Designing a minibinder against a mycobacterial anti-sigma regulatory factor

We begin with the surface the binder covers. Our target is an anti-sigma regulatory factor from Mycobacteriaceae, and this face of it is mostly helical, with a patch of leucines, several acidic side chains and two arginines, one on a loop.

Here is the target: MVSYLDDSARFSRMRVAADALSATQIRVEFGSWLQRHFTLSAERFSDLLLAVNEALANAAEFAYTGTPQGGTMDVNAAYDFDSDTLAVTVNDHGRWRVPEPPPVGTSPYSIRGRGIPLMRALADDATIDATPHGTHVTLTWTHLMQSSRSTA

And here is our starting binder, 70 residues long: SEAELDDFLQRFNAALAEIDAAALRGETVEVELRPTPNSPIVTFRVAPDDPGAWSDLIEYRLYVRRELRQ

Folding the sequences together gives this model.
Amino acid sequence: MVSYLDDSARFSRMRVAADALSATQIRVEFGSWLQRHFTLSAERFSDLLLAVNEALANAAEFAYTGTPQGGTMDVNAAYDFDSDTLAVTVNDHGRWRVPEPPPVGTSPYSIRGRGIPLMRALADDATIDATPHGTHVTLTWTHLMQSSRSTA
Amino acid sequence: SEAELDDFLQRFNAALAEIDAAALRGETVEVELRPTPNSPIVTFRVAPDDPGAWSDLIEYRLYVRRELRQ
Repeated sequence: MVSYLDDSARFSRMRVAADALSATQIRVEFGSWLQRHFTLSAERFSDLLLAVNEALANAAEFAYTGTPQGGTMDVNAAYDFDSDTLAVTVNDHGRWRVPEPPPVGTSPYSIRGRGIPLMRALADDATIDATPHGTHVTLTWTHLMQSSRSTA
Repeated sequence: SEAELDDFLQRFNAALAEIDAAALRGETVEVELRPTPNSPIVTFRVAPDDPGAWSDLIEYRLYVRRELRQ
């Protein structure tokens, strides 16, 4: 059922367990998809893998902290030919929702500390949108396939 | 130099593959990295469920990129 979503423009893994093993498996599969469909420098390739790793780690570590059975995450990558832009989203369905805003000192940042700045250092844009129904991370790389060498 | 950085990044990406293989086995792995052949070796110990080790590794990679590119 899922093989239709792995083509030259799309990579999709839905309802995957939000845990460390699944995050590793997705990263390996994402890397293979990148190598199969794009020609990327070693630097761009690792930027993509590392940024996506941080987003997956956040979902695995933080999304279901109060949910004994854990939960799932969705990973989607979409390449837009016209803009030469790859967008990768990592969504969870966890509980950043509390009956009222979290108390002082319970921000996701206070638990981990480094993932968001690292995503922003590795991607051209990184957006994190935490809602009562889950957190949505979007990572964007522009000029993905452009081998422009304005000068080395 | 860009040539030194490219060489480092290929070795860095090989280390990532080693880390992934170990993580799929549930094992902690040590990887050794250095910016150039003349640099001291830096060792990273990465457990399969330790995101802090990944953050350290990423910060190191960003540091080396800056040093070799300047």

Two binder helices meet this surface. Helix 1 lays F12 and L16 against target L50 and pairs D20 with target R27. Helix 2 brings W54 and I58 to the leucine patch, acidic groups to target R114, and arginines to target E43 and D47.

Every structure and verdict here comes from prediction rather than measurement. Each mutant changes the binder alone, starts from the best design so far, and is compared with it.

1. We start with L62->K, on helix 2, where leucine grazes target L118, A121 and L122. Modelled in complex with the target, this mutant is seemingly no different as a binder. Lysine finds no steady partner, and the salt bridges to target R114 also disappear without evident cost. We keep leucine.

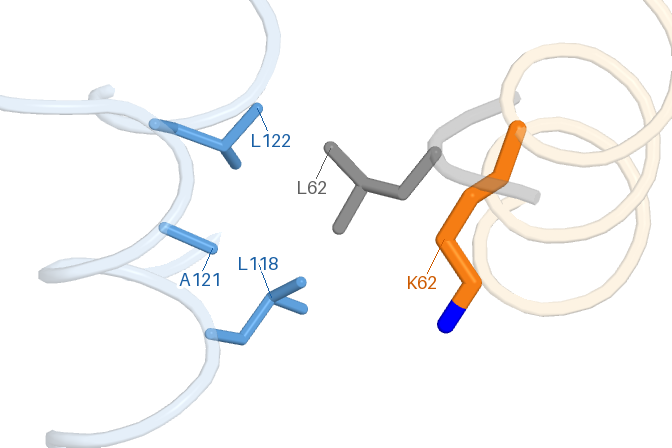
L62->K beside target L118, A121 and L122, with the old side chain gray, the new one orange and target residues blue. Here and below, any dashes link polar atoms that lie close in one sampled model; some don't hold up in repeat predictions, and the text doesn't count them.

2. Next is R61->Y. This helix 2 arginine forms a salt bridge with target D47 and hydrogen bonds to S46 and the E43 backbone. With tyrosine in place, the binder is predicted to outbind the best design so far. Tyrosine hydrogen bonds to D47 and the same backbone, while its ring rests against target S46, L50 and L122. Adding packing while retaining polar bonds probably explains the gain, and we carry Y61 forward.

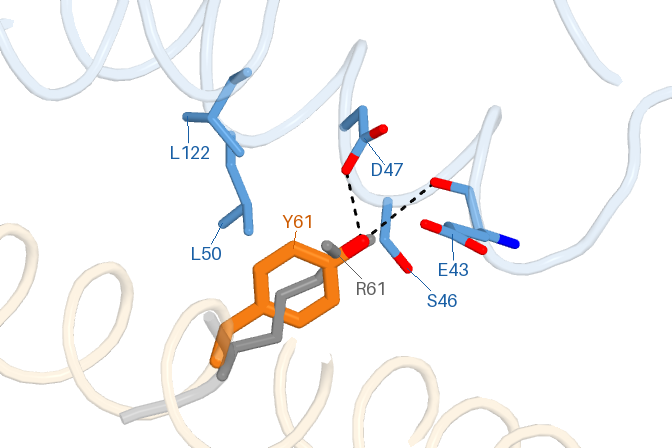
R61->Y with target E43, S46, D47, L50 and L122.

3. E2->R reverses a charge early in helix 1, where glutamate has no lasting target contact. The computed outcome leaves the complex about as stable as before. Arginine only brushes target E43, presumably too lightly to matter.

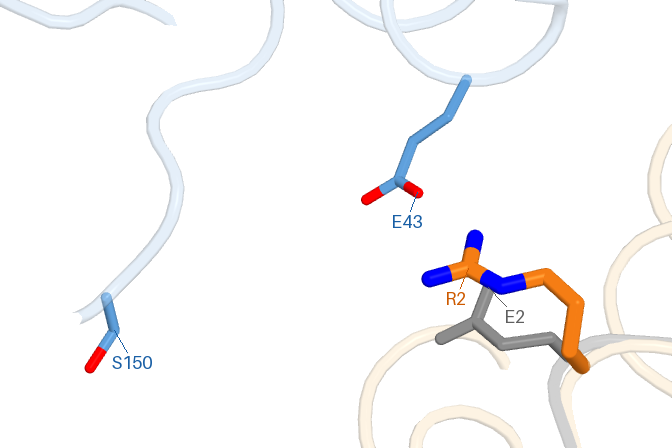
E2->R with target E43 and S150.

4. D56->Q/E59->Y replaces both helix 2 acids that pair with target R114; E59 also lies against target L118. The modelled mutant seems to bind about equally well. Both salt bridges go, while tyrosine keeps the L118 contact. Perhaps these charge pairs with a loop gain little over contact with water.

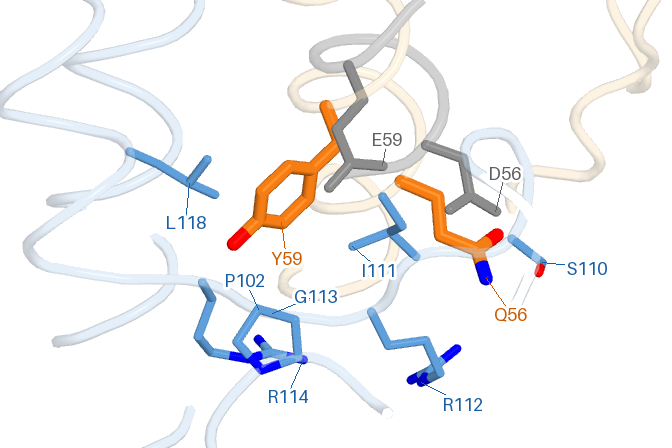
D56->Q/E59->Y with target residues including R114 and L118.

5. On helix 1, D20->W replaces the aspartate that pairs with target R27 and touches V28. With it, the binder is predicted to underperform the best design so far. Tryptophan leans on target R27 and L49, but the salt bridge is gone and binder W54 loses touch with R27. Bulk apparently cannot replace that polar interaction.

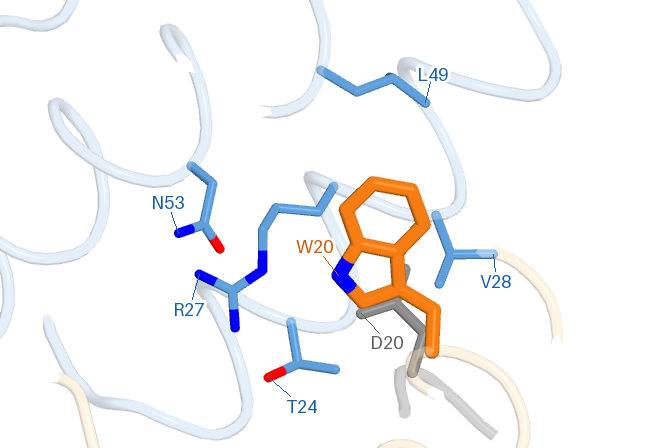
D20->W with target T24, R27, V28, L49 and N53.

6. L62->V shortens a leucine that now sits against target A121 and L122. The predicted outcome is a less stable complex. Valine reaches both residues too, so those contacts don't explain it. Its branched shape may suit the helix less than leucine or lysine, and binder G52 loses a backbone hydrogen bond to target R114.

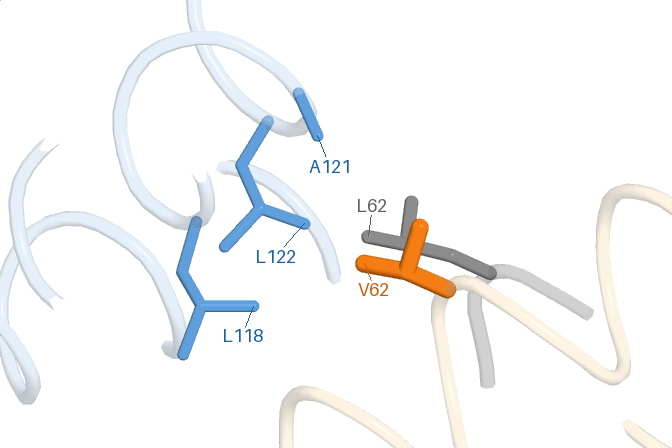
L62->V with target L118, A121 and L122.

7. Now take P51->F, at the start of helix 2, where proline just skims target E61. Modelled in the complex, this mutant is seemingly a stronger binder. Phenylalanine spreads across target A20, A23, A57, A60 and E61. Those small alanines likely leave a nonpolar hollow that a ring can cover. We carry F51 forward.

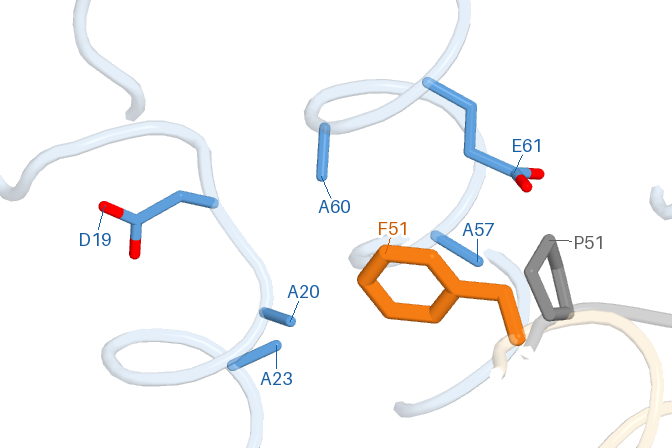
P51->F with target A20, A23, A57, A60 and E61.

8. D20->V returns us to the aspartate beside target R27 and V28. With valine there, predicted binding falls far below that of the best design so far. Only the V28 contact survives. Valine offers R27 neither a charge nor a side-chain hydrogen bond, which is the likely cost.

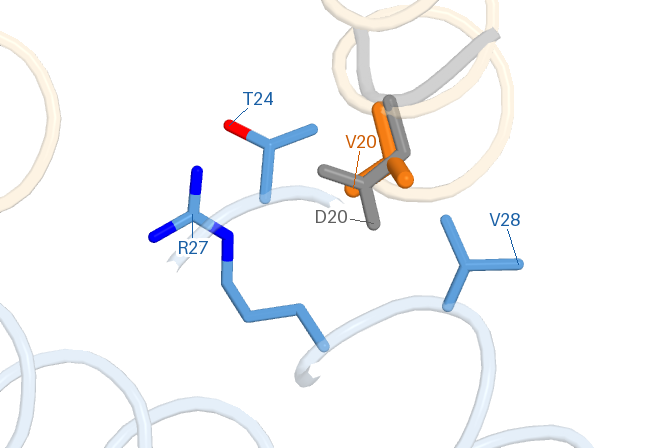
D20->V with target T24, R27 and V28.

9. L24->A trims a helix 1 leucine resting on target T24 and Q25. In the computation, this destabilizes the complex. Alanine makes no sustained contact, which suggests this position needs enough length to reach the target.

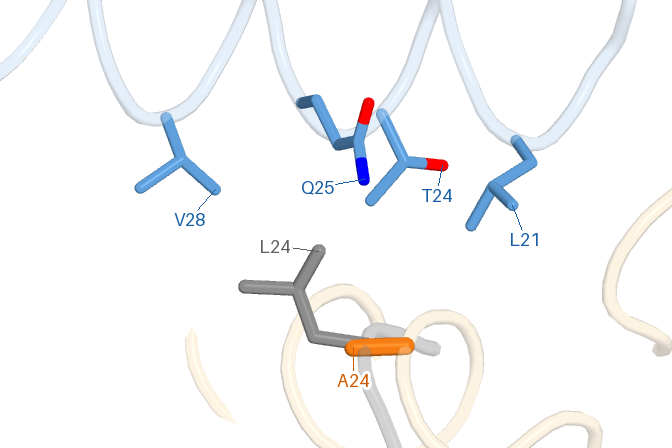
L24->A with target L21, T24, Q25 and V28.

10. I58->T/Y61->K changes the middle of helix 2. Isoleucine touches target L50, E54, L118 and L122; tyrosine meets target E43, S46, D47, L50 and L122. The modelled mutant is apparently a stronger binder. Threonine keeps the leucine contacts, while lysine forms a salt bridge with D47 and hydrogen bonds to S46 and the E43 backbone. Restoring charge here may help, but we cannot credit either mutation alone. Both go forward.

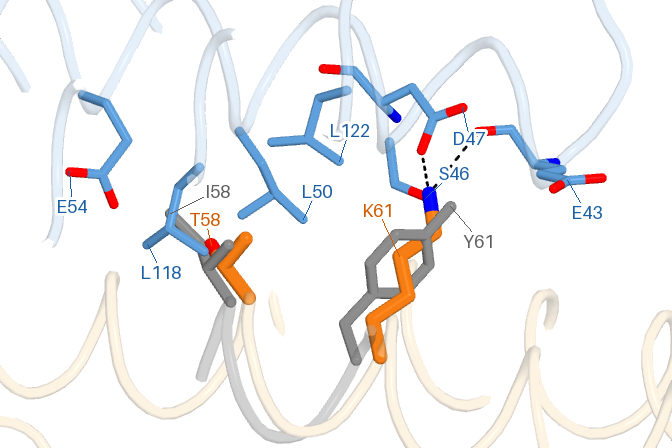
I58->T/Y61->K with target E43, S46, D47, L50, E54, L118 and L122.

11. W54->Q removes a helix 2 ring lying against target R27, L50 and N53. With glutamine in place, the binder is expected to match the best design so far. A hydrogen bond to N53 replaces the packing and may compensate for it. We keep tryptophan.

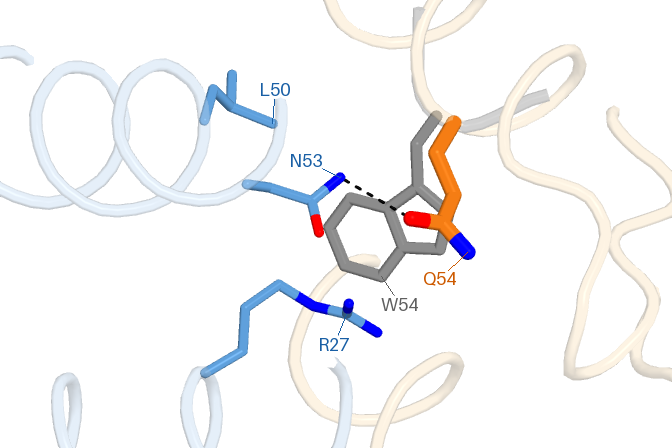
W54->Q with target R27, L50 and N53.

12. D20->S changes the aspartate that now touches target T24 and V28 while pairing with R27. The predicted outcome leaves stability essentially unchanged. Serine hydrogen bonds to R27, so a polar partner may be enough even without a charge. Aspartate stays.

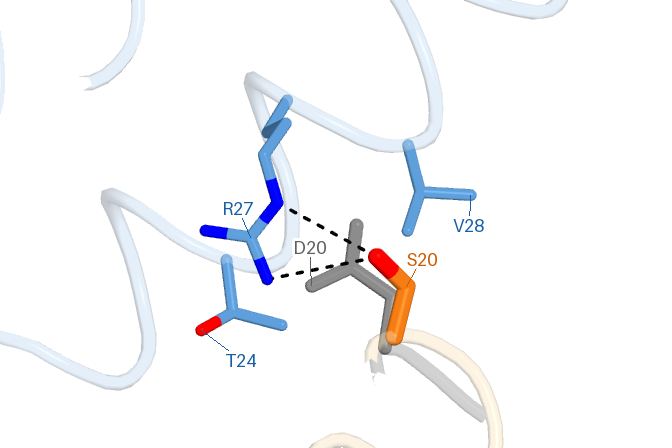
D20->S with target T24, R27 and V28.

13. A23->L enlarges a helix 1 alanine that scarcely reaches target T24. In the modelled complex, it seems no different as a binder. Leucine only grazes target T24 and R27, probably burying little extra surface.

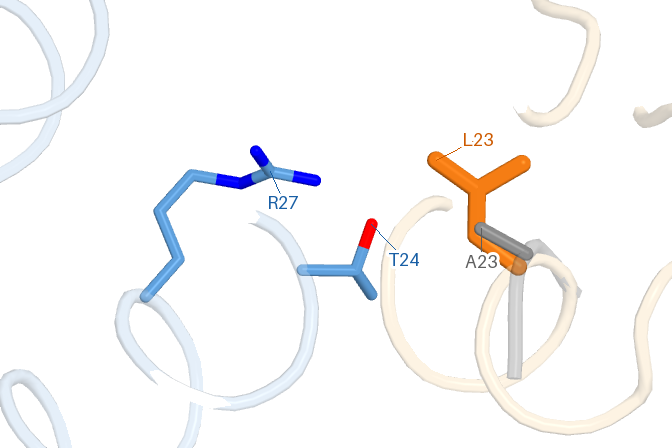
A23->L with target T24 and R27.

14. Q10->R adds charge to helix 1, where glutamine brushes target A42. With this mutation, predicted binding is level with the best design so far. Arginine makes the same glancing contact and apparently finds no acidic partner.

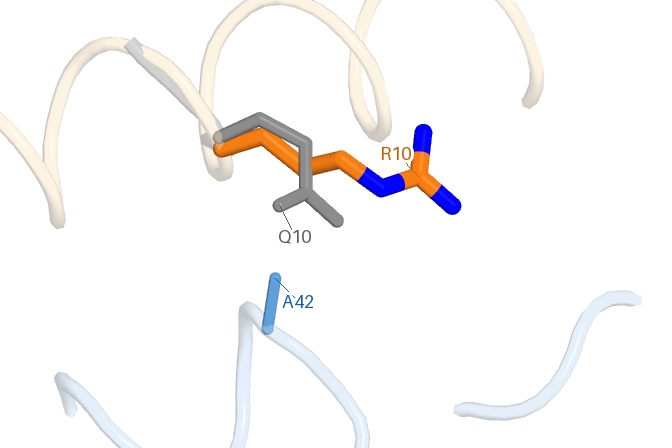
Q10->R with target A42.

15. D20->Y/T58->S alters both helices: aspartate meets target T24, R27 and V28, and threonine meets target L50, L118 and L122. The computed outcome is a destabilized complex. Tyrosine lies against target R27, V28 and L49 without a salt bridge, and serine retains only L118. Either loss could be responsible.

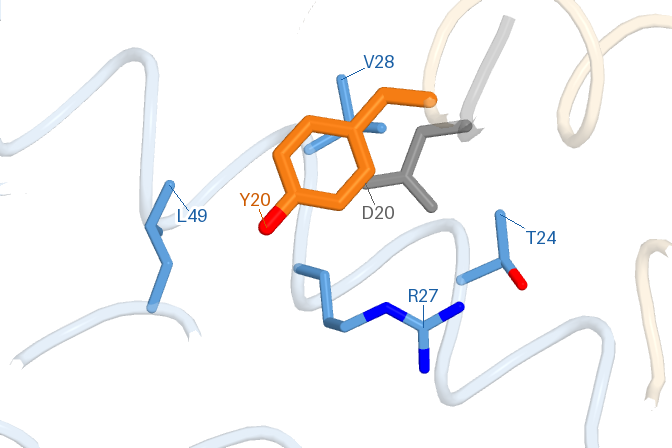
D20->Y with target T24, R27, V28 and L49.

16. L24->Q puts a polar side chain where leucine touches target T24. Modelled with the target, this mutant seems to bind just as well. Glutamine hydrogen bonds to target Q25 and rests on V28. Recall the alanine: reach appears to matter more here than hydrophobicity. Leucine stays.

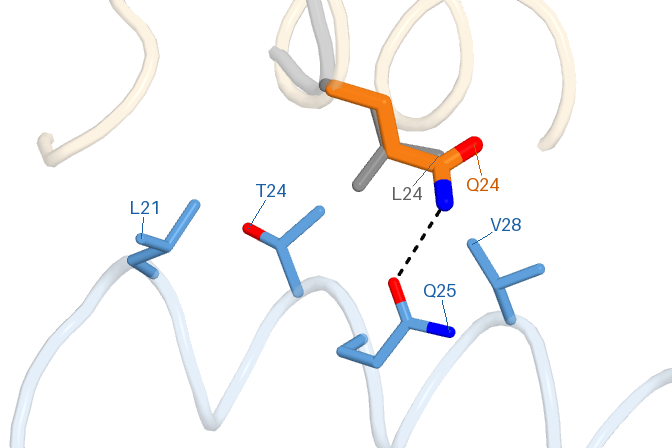
L24->Q with target L21, T24, Q25 and V28.

17. R69->Q replaces the arginine that pairs with target E43 from the end of helix 2. With it in place, the binder is predicted to equal the best design so far. Glutamine merely skims target R149. Binder R65 still pairs with E43, which may make the lost bridge dispensable.

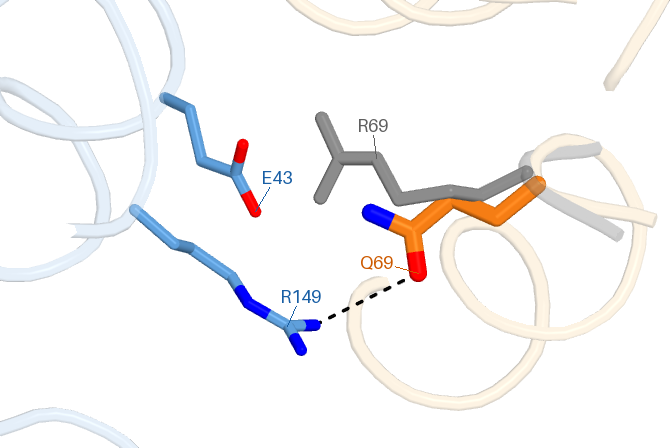
R69->Q with target E43 and R149.

18. G52->H adds a side chain early in helix 2, where glycine's backbone hydrogen bonds to target R114. The computed outcome leaves the complex about as stable. Histidine preserves that bond and adds one to the backbone of target Y109, perhaps merely replacing a bond to water. We keep glycine.

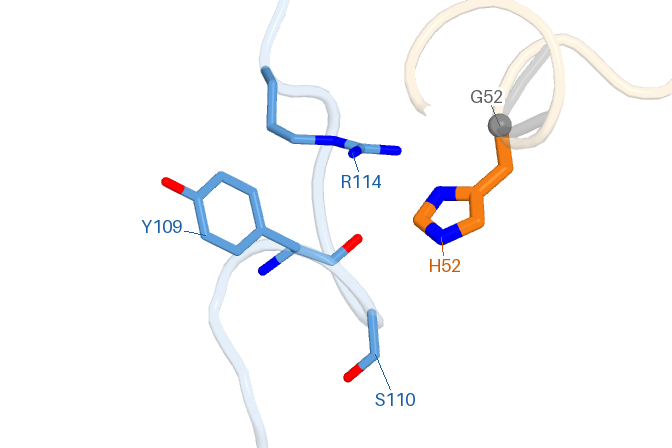
G52->H with target Y109, S110 and R114.

Our best design overall carries P51->F/I58->T/R61->K and is predicted to bind far better than the start, with a confidently modelled interface.

Here is its sequence: SEAELDDFLQRFNAALAEIDAAALRGETVEVELRPTPNSPIVTFRVAPDDFGAWSDLTEYKLYVRRELRQ

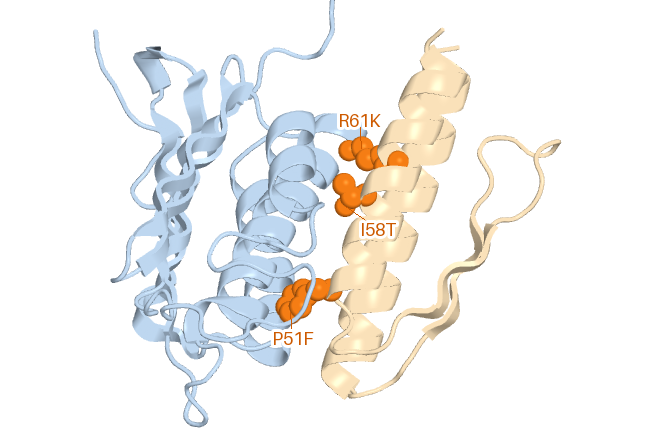
The whole final complex, with the target pale blue, the binder pale orange and the changed side chains F51, T58 and K61 as orange spheres.

So what does this target want? On helix 2, the predictions favor an aromatic ring at binder position 51, over the target's alanines. They favor T58 on the leucine patch together with K61 beside target D47, although tyrosine at 61 also improves on arginine. Binder R65 meets the same acidic region, while L9, F12, N13 and L16 line the interface along helix 1; none of these is tested by mutation.

On helix 1, the predictions also favor a small polar partner for target R27 at position 20, either aspartate or serine, and a side chain with reach at 24, either leucine or glutamine. They argue against valine or tryptophan at 20, alanine at 24, valine at 62, and tyrosine at 20 combined with serine at 58. Adding or removing charges around the edges makes little predicted difference.